# A nanobody against a Cro/CI-family phage regulator

The binder covers a surface where helices meet a lysine-rich loop, mixing hydrophobic and charged side chains. This surface belongs to prophage P1 protein 9, a Cro/CI-family transcription regulator from Lactiplantibacillus. All structures and binding effects here come from prediction, not laboratory measurement.

Target: MRHWLKEWRDINGLTQKKAAEFLDMPETTLASYEQGHRTPSVGRAKKMAVRMNDISKKKRVKWTYFFEDKVHNTSK

Starting nanobody: QVQLVESGGGLVQPGGSLRLSCAASGFTLSDHIMSWVRQAPGEGFEWVSSISRSGFVFDGDSAKGRFTTSRDDAKNTLYLQMSNLQPEDTGVYYCATALTISSIDGLESWGQGTQVTVSS

In silico complex, binder last:
């Protein structure tokens, strides 16, 4: 589960559907990224982070967050 | 000294149109997320729309299909083109800098507001 991604949606008042539309991807793809079932490519993660930061100053997103949460979750 | 000054409000009949302007001074609009919010008589604030730093527009339910938000970077001015206005659109309209889109909780600098009244 990538809680930081849900938090980004929540602070911007976005449903998964609206966030997926904004990020130019299927809702099921965004849901899978949020649940941690799939991981975007580095190139896709970088594009996502740029778009996510265009609409939010409150929590800056780094593209590396897509790859750090699995390490966090396993190394408790 | 950041300043935002709204203008273009007034009295209009139902079905009518208005164009609101928000002139910014002391900062560059395109460096900020900008939002339009409104407050109807006796109600709280309602988010109307936002424009991202790169110019991507998010519309609230009240604006969808009727209002158009735009930004003229050369004039450092934000606009809200309102059409097909109805009495429930009556209220004070504010522009503001924002920390996020679609929220009234993250608004930083506000204008003084411009009154829009829709009445026959």
């Amino acid at each position: 589960m990538r809680h930081w991604l849900k938090e980004w949606r929540d602070i911007n008042g976005l449903t998964q559907k609206k966030a997926a539309e904004f990020l130019d991807m299927p809702e099921t793809t965004l849901a899978s990224y949020e649940q941690g079932h799939r991981t975007p490519s580095v190139g896709r993660a970088k594009k996502m982070a740029v778009r996510m930061n265009d609409i939010s100053k409150k929590k800056r997103v780094k593209w590396t967050y897509f790859f750090e949460d699995k390490v966090h979750n396993t190394s408790k | 000294q950041v300043q935002l000054v709204e203008s273009g409000g007034g009295l209009v009949q139902p079905g009518g149109s208005l164009r609101l302007s928000c002139a910014a001074s002391g900062f560059t609009l395109s460096d900020h997320i900008m939002s339009w919010v409104r407050q109807a008589p006796g109600e709280g604030f309602e988010w109307v729309s936002s424009i991202s730093r790169s110019g991507f527009v998010f519309d609230g339910d009240s604006a969808k299909g009727r209002f158009t938000t735009s930004r003229d970077d050369a004039k450092n001015t934000l606009y809200l083109q309102m059409s097909n206005l109805q009495p429930e659109d009556t209220g004070v309209y504010y522009c503001a800098t924002a920390l996020t889109i679609s929220s009234i909780d993250g608004l930083e600098s506000w204008g003084q507001g411009t009154q829009v009244t829709v009445s026959s």

Numbering runs sequentially along each chain, not by an antibody scheme. Residues are the binder's unless marked as the target's.

## Around target D54 and K57

In CDR2, S52 hydrogen-bonds to target D54, and R53 to target N53 and D54. What does S52→T/R53→V do? The modelled interaction gets much weaker, and the starting design stays. No reliable pose emerges to show why.

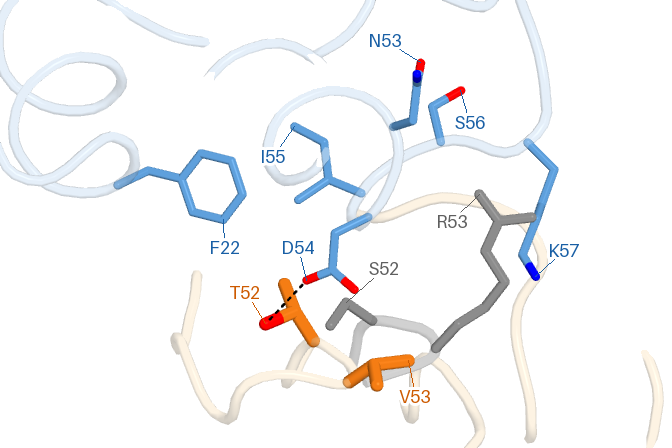
S52→T/R53→V near target N53 and D54, with old side chains gray, new ones orange and target residues blue. These views use one predicted model apiece and draw its polar contacts as dashes; some don't hold up in repeat predictions, and the text doesn't count them.

H32 in CDR1 hydrogen-bonds to target K57, while T100 in CDR3 rests against target I11 and K58. How does H32→D/T100→W fare? It is a better predicted binder and becomes the best design so far. D32 forms a salt bridge with the lysine, and W100 keeps the I11 contact. Charge pairing plausibly helps, though neither mutation is isolated.

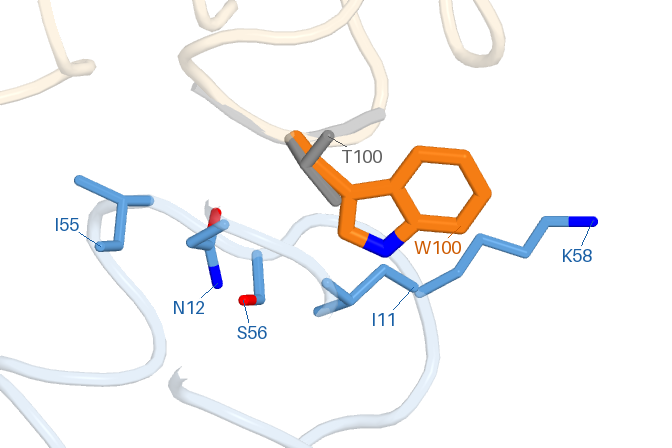
T100→W beside target I11 and K58.

I33 touches target I55 and S56, F58 touches target L14, F22 and I55, and L99 lies along target K57 and K58. What follows from I33→H/F58→I/L99→E? The modelled interface deteriorates sharply. The binder cannot be placed reliably, perhaps because three hydrophobic contacts change at once.

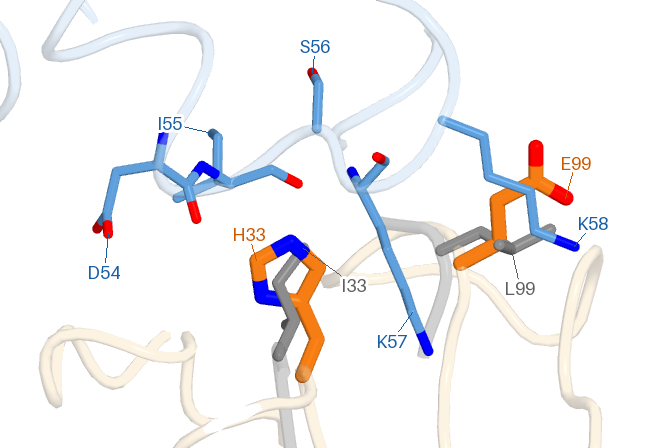
I33→H/L99→E along target I55 to K58.

D32 pairs with target K57, and W100 touches target I11. What about D32→Y/W100→T? It is predicted to weaken binding. T100 regains its wider contacts, but Y32 only grazes the lysine. Since threonine was there originally, this points to the value of an acid at 32.

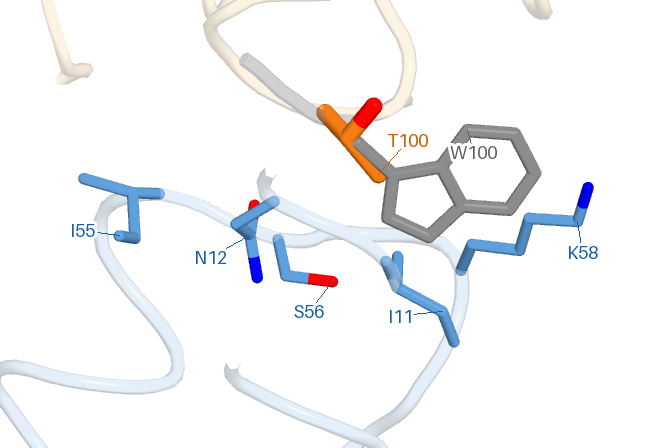
W100→T near target I11, S56 and K58.

R53 bonds to target N53 and D54, and S54 holds target D54 through backbone and side chain. Does R53→H/S54→R help? It is predicted to be strongly deleterious, with no dependable pose. Arginine could pair with an aspartate, but may be too bulky for this close-fitting turn.

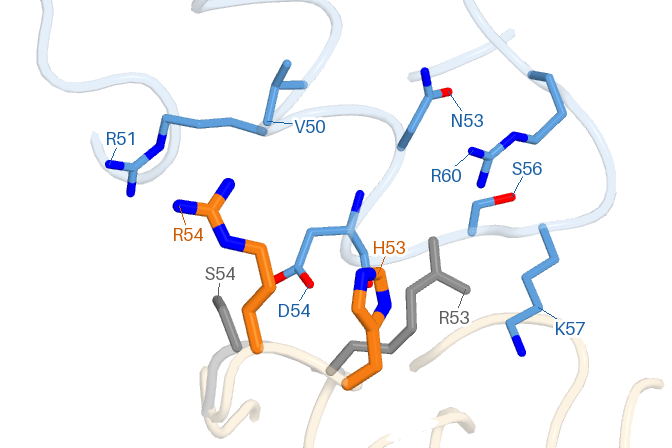
R53→H/S54→R near target N53, D54 and R60.

With D32 on target K57, S54 on target D54 and W100 on target I11, what does D32→E/S54→A/W100→N bring? The modelled interface improves, and all three mutations carry forward. E32 keeps the salt bridge, A54 keeps the backbone bond, and N100 bonds to the backbone of target I11. I101 also recovers a backbone bond to target I55, absent while tryptophan was its neighbour. A smaller residue at 100 may let CDR3 sit closer.

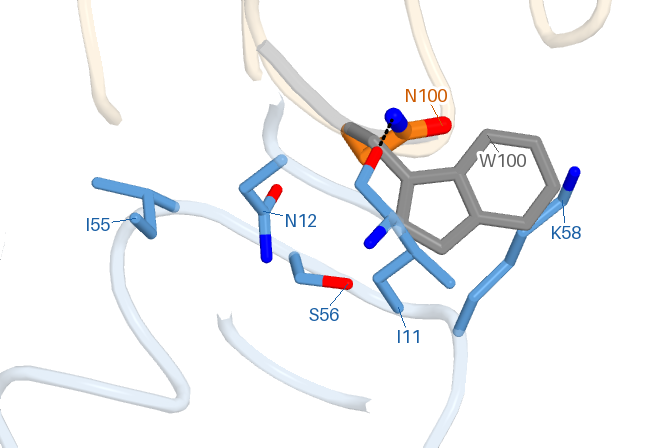
W100→N beside target I11 and S56.

## Around target F22 and I55

F58 lies against target F22 and I55, and S102 bonds to the backbone of target N12. How does F58→Y/S102→T compare? It is a poorer predicted binder. Y58 adds a hydrogen bond to target R51, but T102 moves onto target F22, and N100 trades its bond to target I11 for one to N12. The rearrangement may cost more than the new bond supplies.

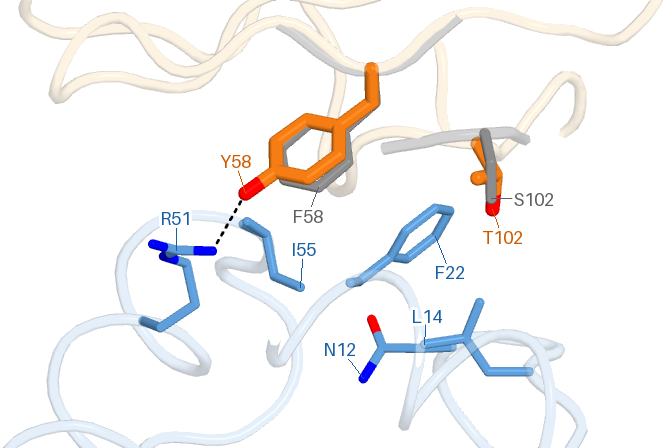
F58→Y/S102→T near target N12, F22 and R51, with the old binder overlaid on the new pose.

R53, N100 and S102 bond to the backbone of target N53, I11 and N12, respectively. What happens with R53→S/N100→L/S102→T? The modelled interaction gets far weaker. T102 keeps its bond and S53 bonds to target D54, but the bonds to target N53 and I11 vanish. Leucine offers only packing, which may not compensate.

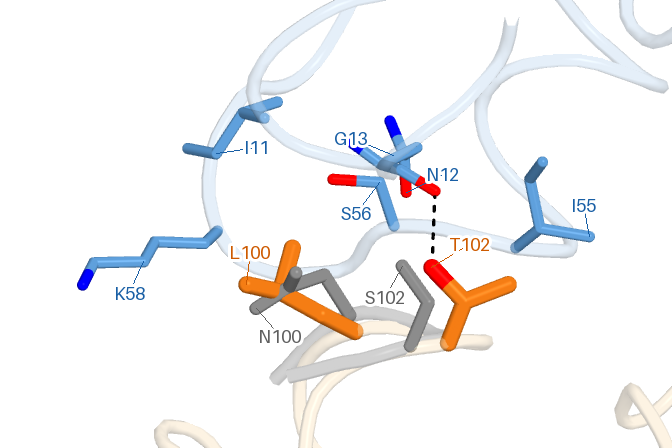
N100→L/S102→T near target I11, N12 and K58.

I33 touches target I55 and S56, while R53 bonds to target N53 but sits near the like-charged target R60. Is I33→L/R53→Q an improvement? The pair is predicted to weaken binding. The repulsion goes, but so do the contacts of these positions with target S56 and N53, and I101's backbone bond to target I55. A looser fit along this stretch may be responsible.

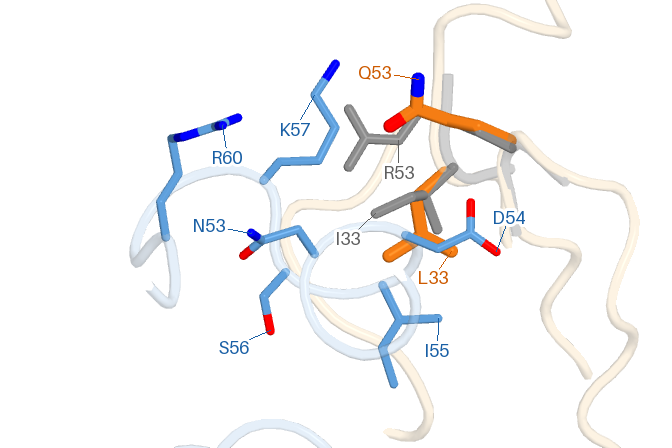
I33→L/R53→Q along target N53 to R60.

F56 contacts target F22 and R51, and I101 contacts target N12 and I55. Are the conservative mutations F56→W/I101→L tolerated? The modelled interface deteriorates greatly. Both retain their packing partners, although L101 bonds to target N12 instead of the I55 backbone. Exact shape may matter, but the contacts hardly explain so large a loss.

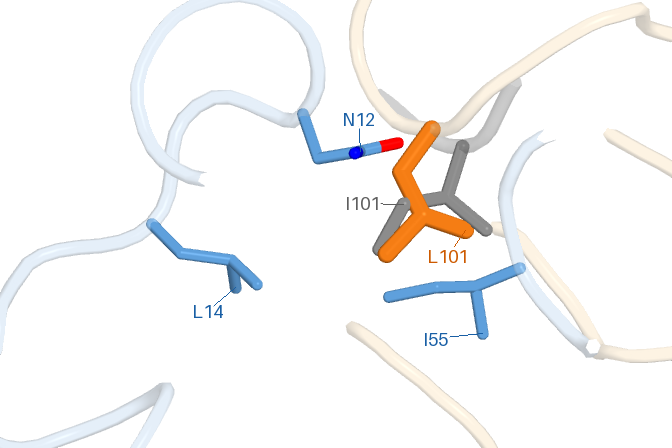
I101→L beside target N12, L14 and I55.

S52 bonds to target D54 and touches target I55, while F58 rests on target F22 and I55. What does S52→T/F58→Y do? The modelled interaction gets stronger, making this the best design so far. T52 preserves the hydroxyl bond while adding a methyl group, and Y58 again reaches target R51. Framework K64 also pairs with target E21. Both mutations previously appeared in losing designs, so their effects seem to depend on their partners.

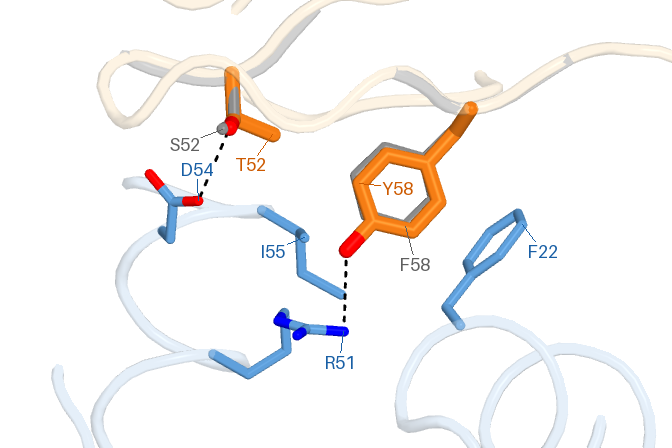
S52→T/F58→Y near target F22, R51, D54 and I55, with the old binder overlaid on the new pose.

## CDR2 and its flanking loops

R53 now bonds to target N53 and touches target K57, while S102 sits against target F22. How does R53→I/S102→V fare? It is a much poorer predicted binder. I53 makes only glancing contact, and V102 stays on the phenylalanine. As with threonine, branching at 102 may fit badly.

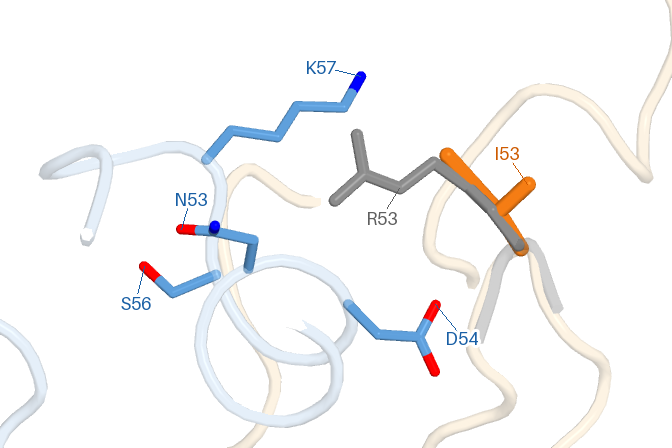
R53→I near target N53, D54 and K57.

T52 bonds to target D54, and Y58 spans target F22, R51 and I55. Can T52→Y/Y58→V move the aromatic ring between them? This is predicted to weaken binding severely, and no credible pose results. A ring probably crowds position 52, while valine cannot cover what tyrosine did.

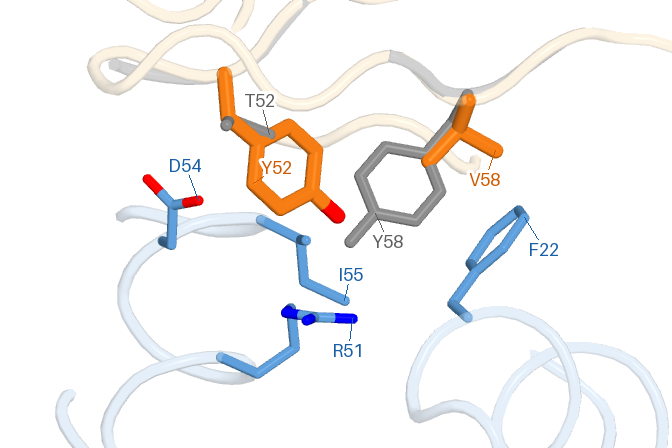
T52→Y/Y58→V near target F22, R51, D54 and I55, overlaid on the earlier design's pose.

A54 bonds to target D54, Y58 to target R51, and S102 touches target F22. What comes of A54→S/Y58→F/S102→V? The modelled interaction gets much weaker, leaving the pose uncertain. The first two mutations restore residues that worked earlier, so suspicion falls on V102, though losing the tyrosine hydroxyl may contribute.

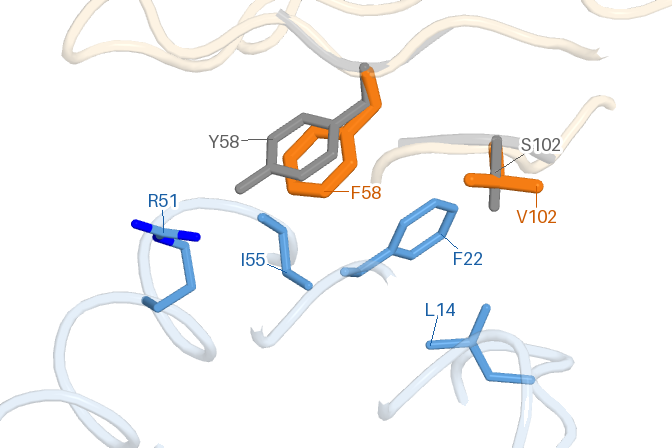
Y58→F/S102→V near target F22 and R51, overlaid on the earlier design's pose.

E32 and L99 both engage target K57, and A54 bonds to target D54. What is the effect of E32→R/A54→I/L99→Y? It is predicted to be highly deleterious. No trustworthy pose remains, but arginine would face a like charge, and the other two mutations add bulk where backbones approach closely.

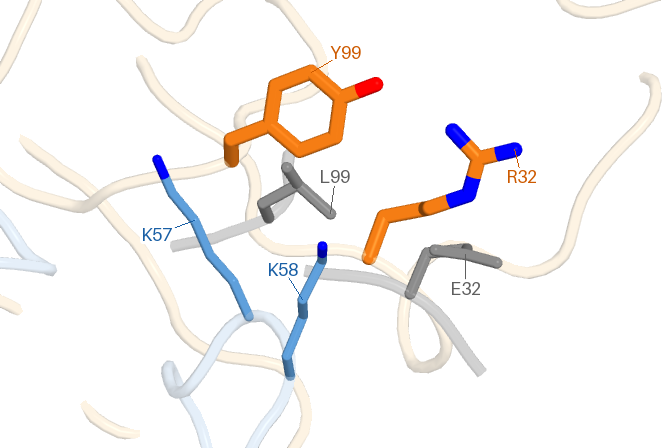
E32→R/L99→Y beside target K57 and K58.

T52 and A54 both bond to target D54. How does T52→F/A54→S compare? The modelled interface deteriorates badly, without a reliable pose. Serine at 54 was tolerated earlier, so the likelier cause is a ring replacing the small hydrogen-bond donor at 52.

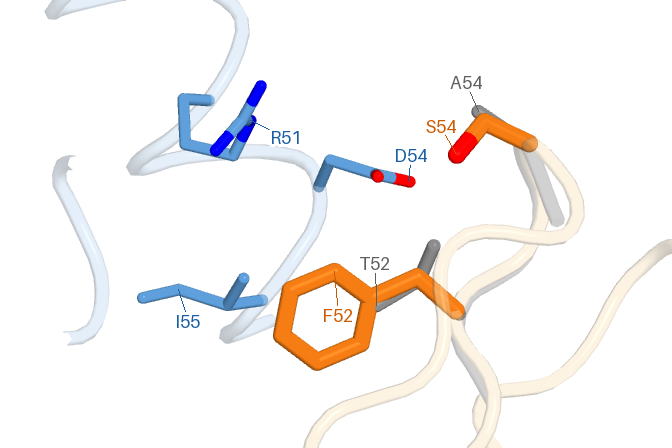
T52→F/A54→S near target R51, D54 and I55, overlaid on the earlier design's pose.

R53 contacts target N53 and K57, and S102 contacts target F22. What does R53→V/S102→A do? It is predicted to strengthen binding, and both mutations are kept. V53 only brushes target D54, while A102 stays against target F22. No new contact explains the gain. The contrast with R53→I/S102→V suggests that smaller side chains fit better, and the arginine is evidently dispensable here.

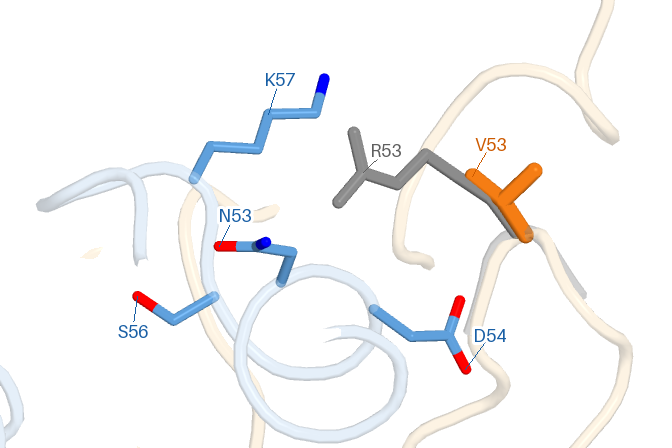
R53→V near target N53, D54 and K57.

## The whole interface

The best design overall carries H32→E/S52→T/R53→V/S54→A/F58→Y/T100→N/S102→A. It is a far better predicted binder than the start, with a confidently modelled interface.

Final nanobody: QVQLVESGGGLVQPGGSLRLSCAASGFTLSDEIMSWVRQAPGEGFEWVSSITVAGFVYDGDSAKGRFTTSRDDAKNTLYLQMSNLQPEDTGVYYCATALNIASIDGLESWGQGTQVTVSS

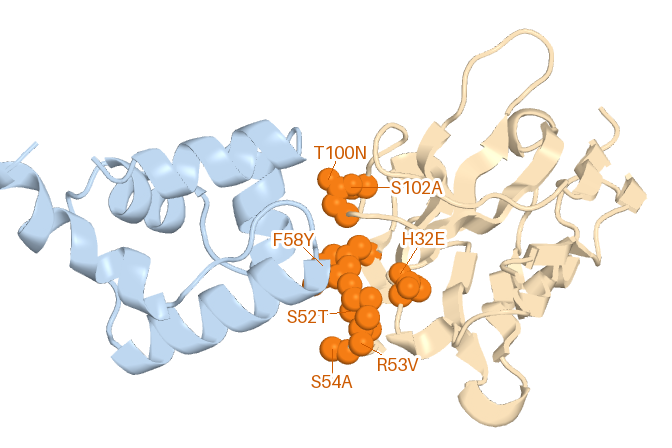
The final complex, with the target pale blue, the binder pale orange and mutated side chains as orange spheres.

The predictions favor an acid at 32 facing target K57, a small hydroxyl side chain at 52 for target D54, and a small residue at 54 whose backbone bonds to the same aspartate. Tyrosine at 58 covers target F22 and I55 while bonding to target R51. I33, F56 and I101 supply further packing, and L99 and I101 pair with the target's backbone at K57 and I55. Asparagine suits 100, near target N12, and alanine suits 102, against target F22.

The predictions disfavor rings at 52, bulk at 54, positive charge at 32, aliphatic residues at 58 and branching at 102. Every design changes several positions together, so these preferences are inferences that may depend on the surrounding residues.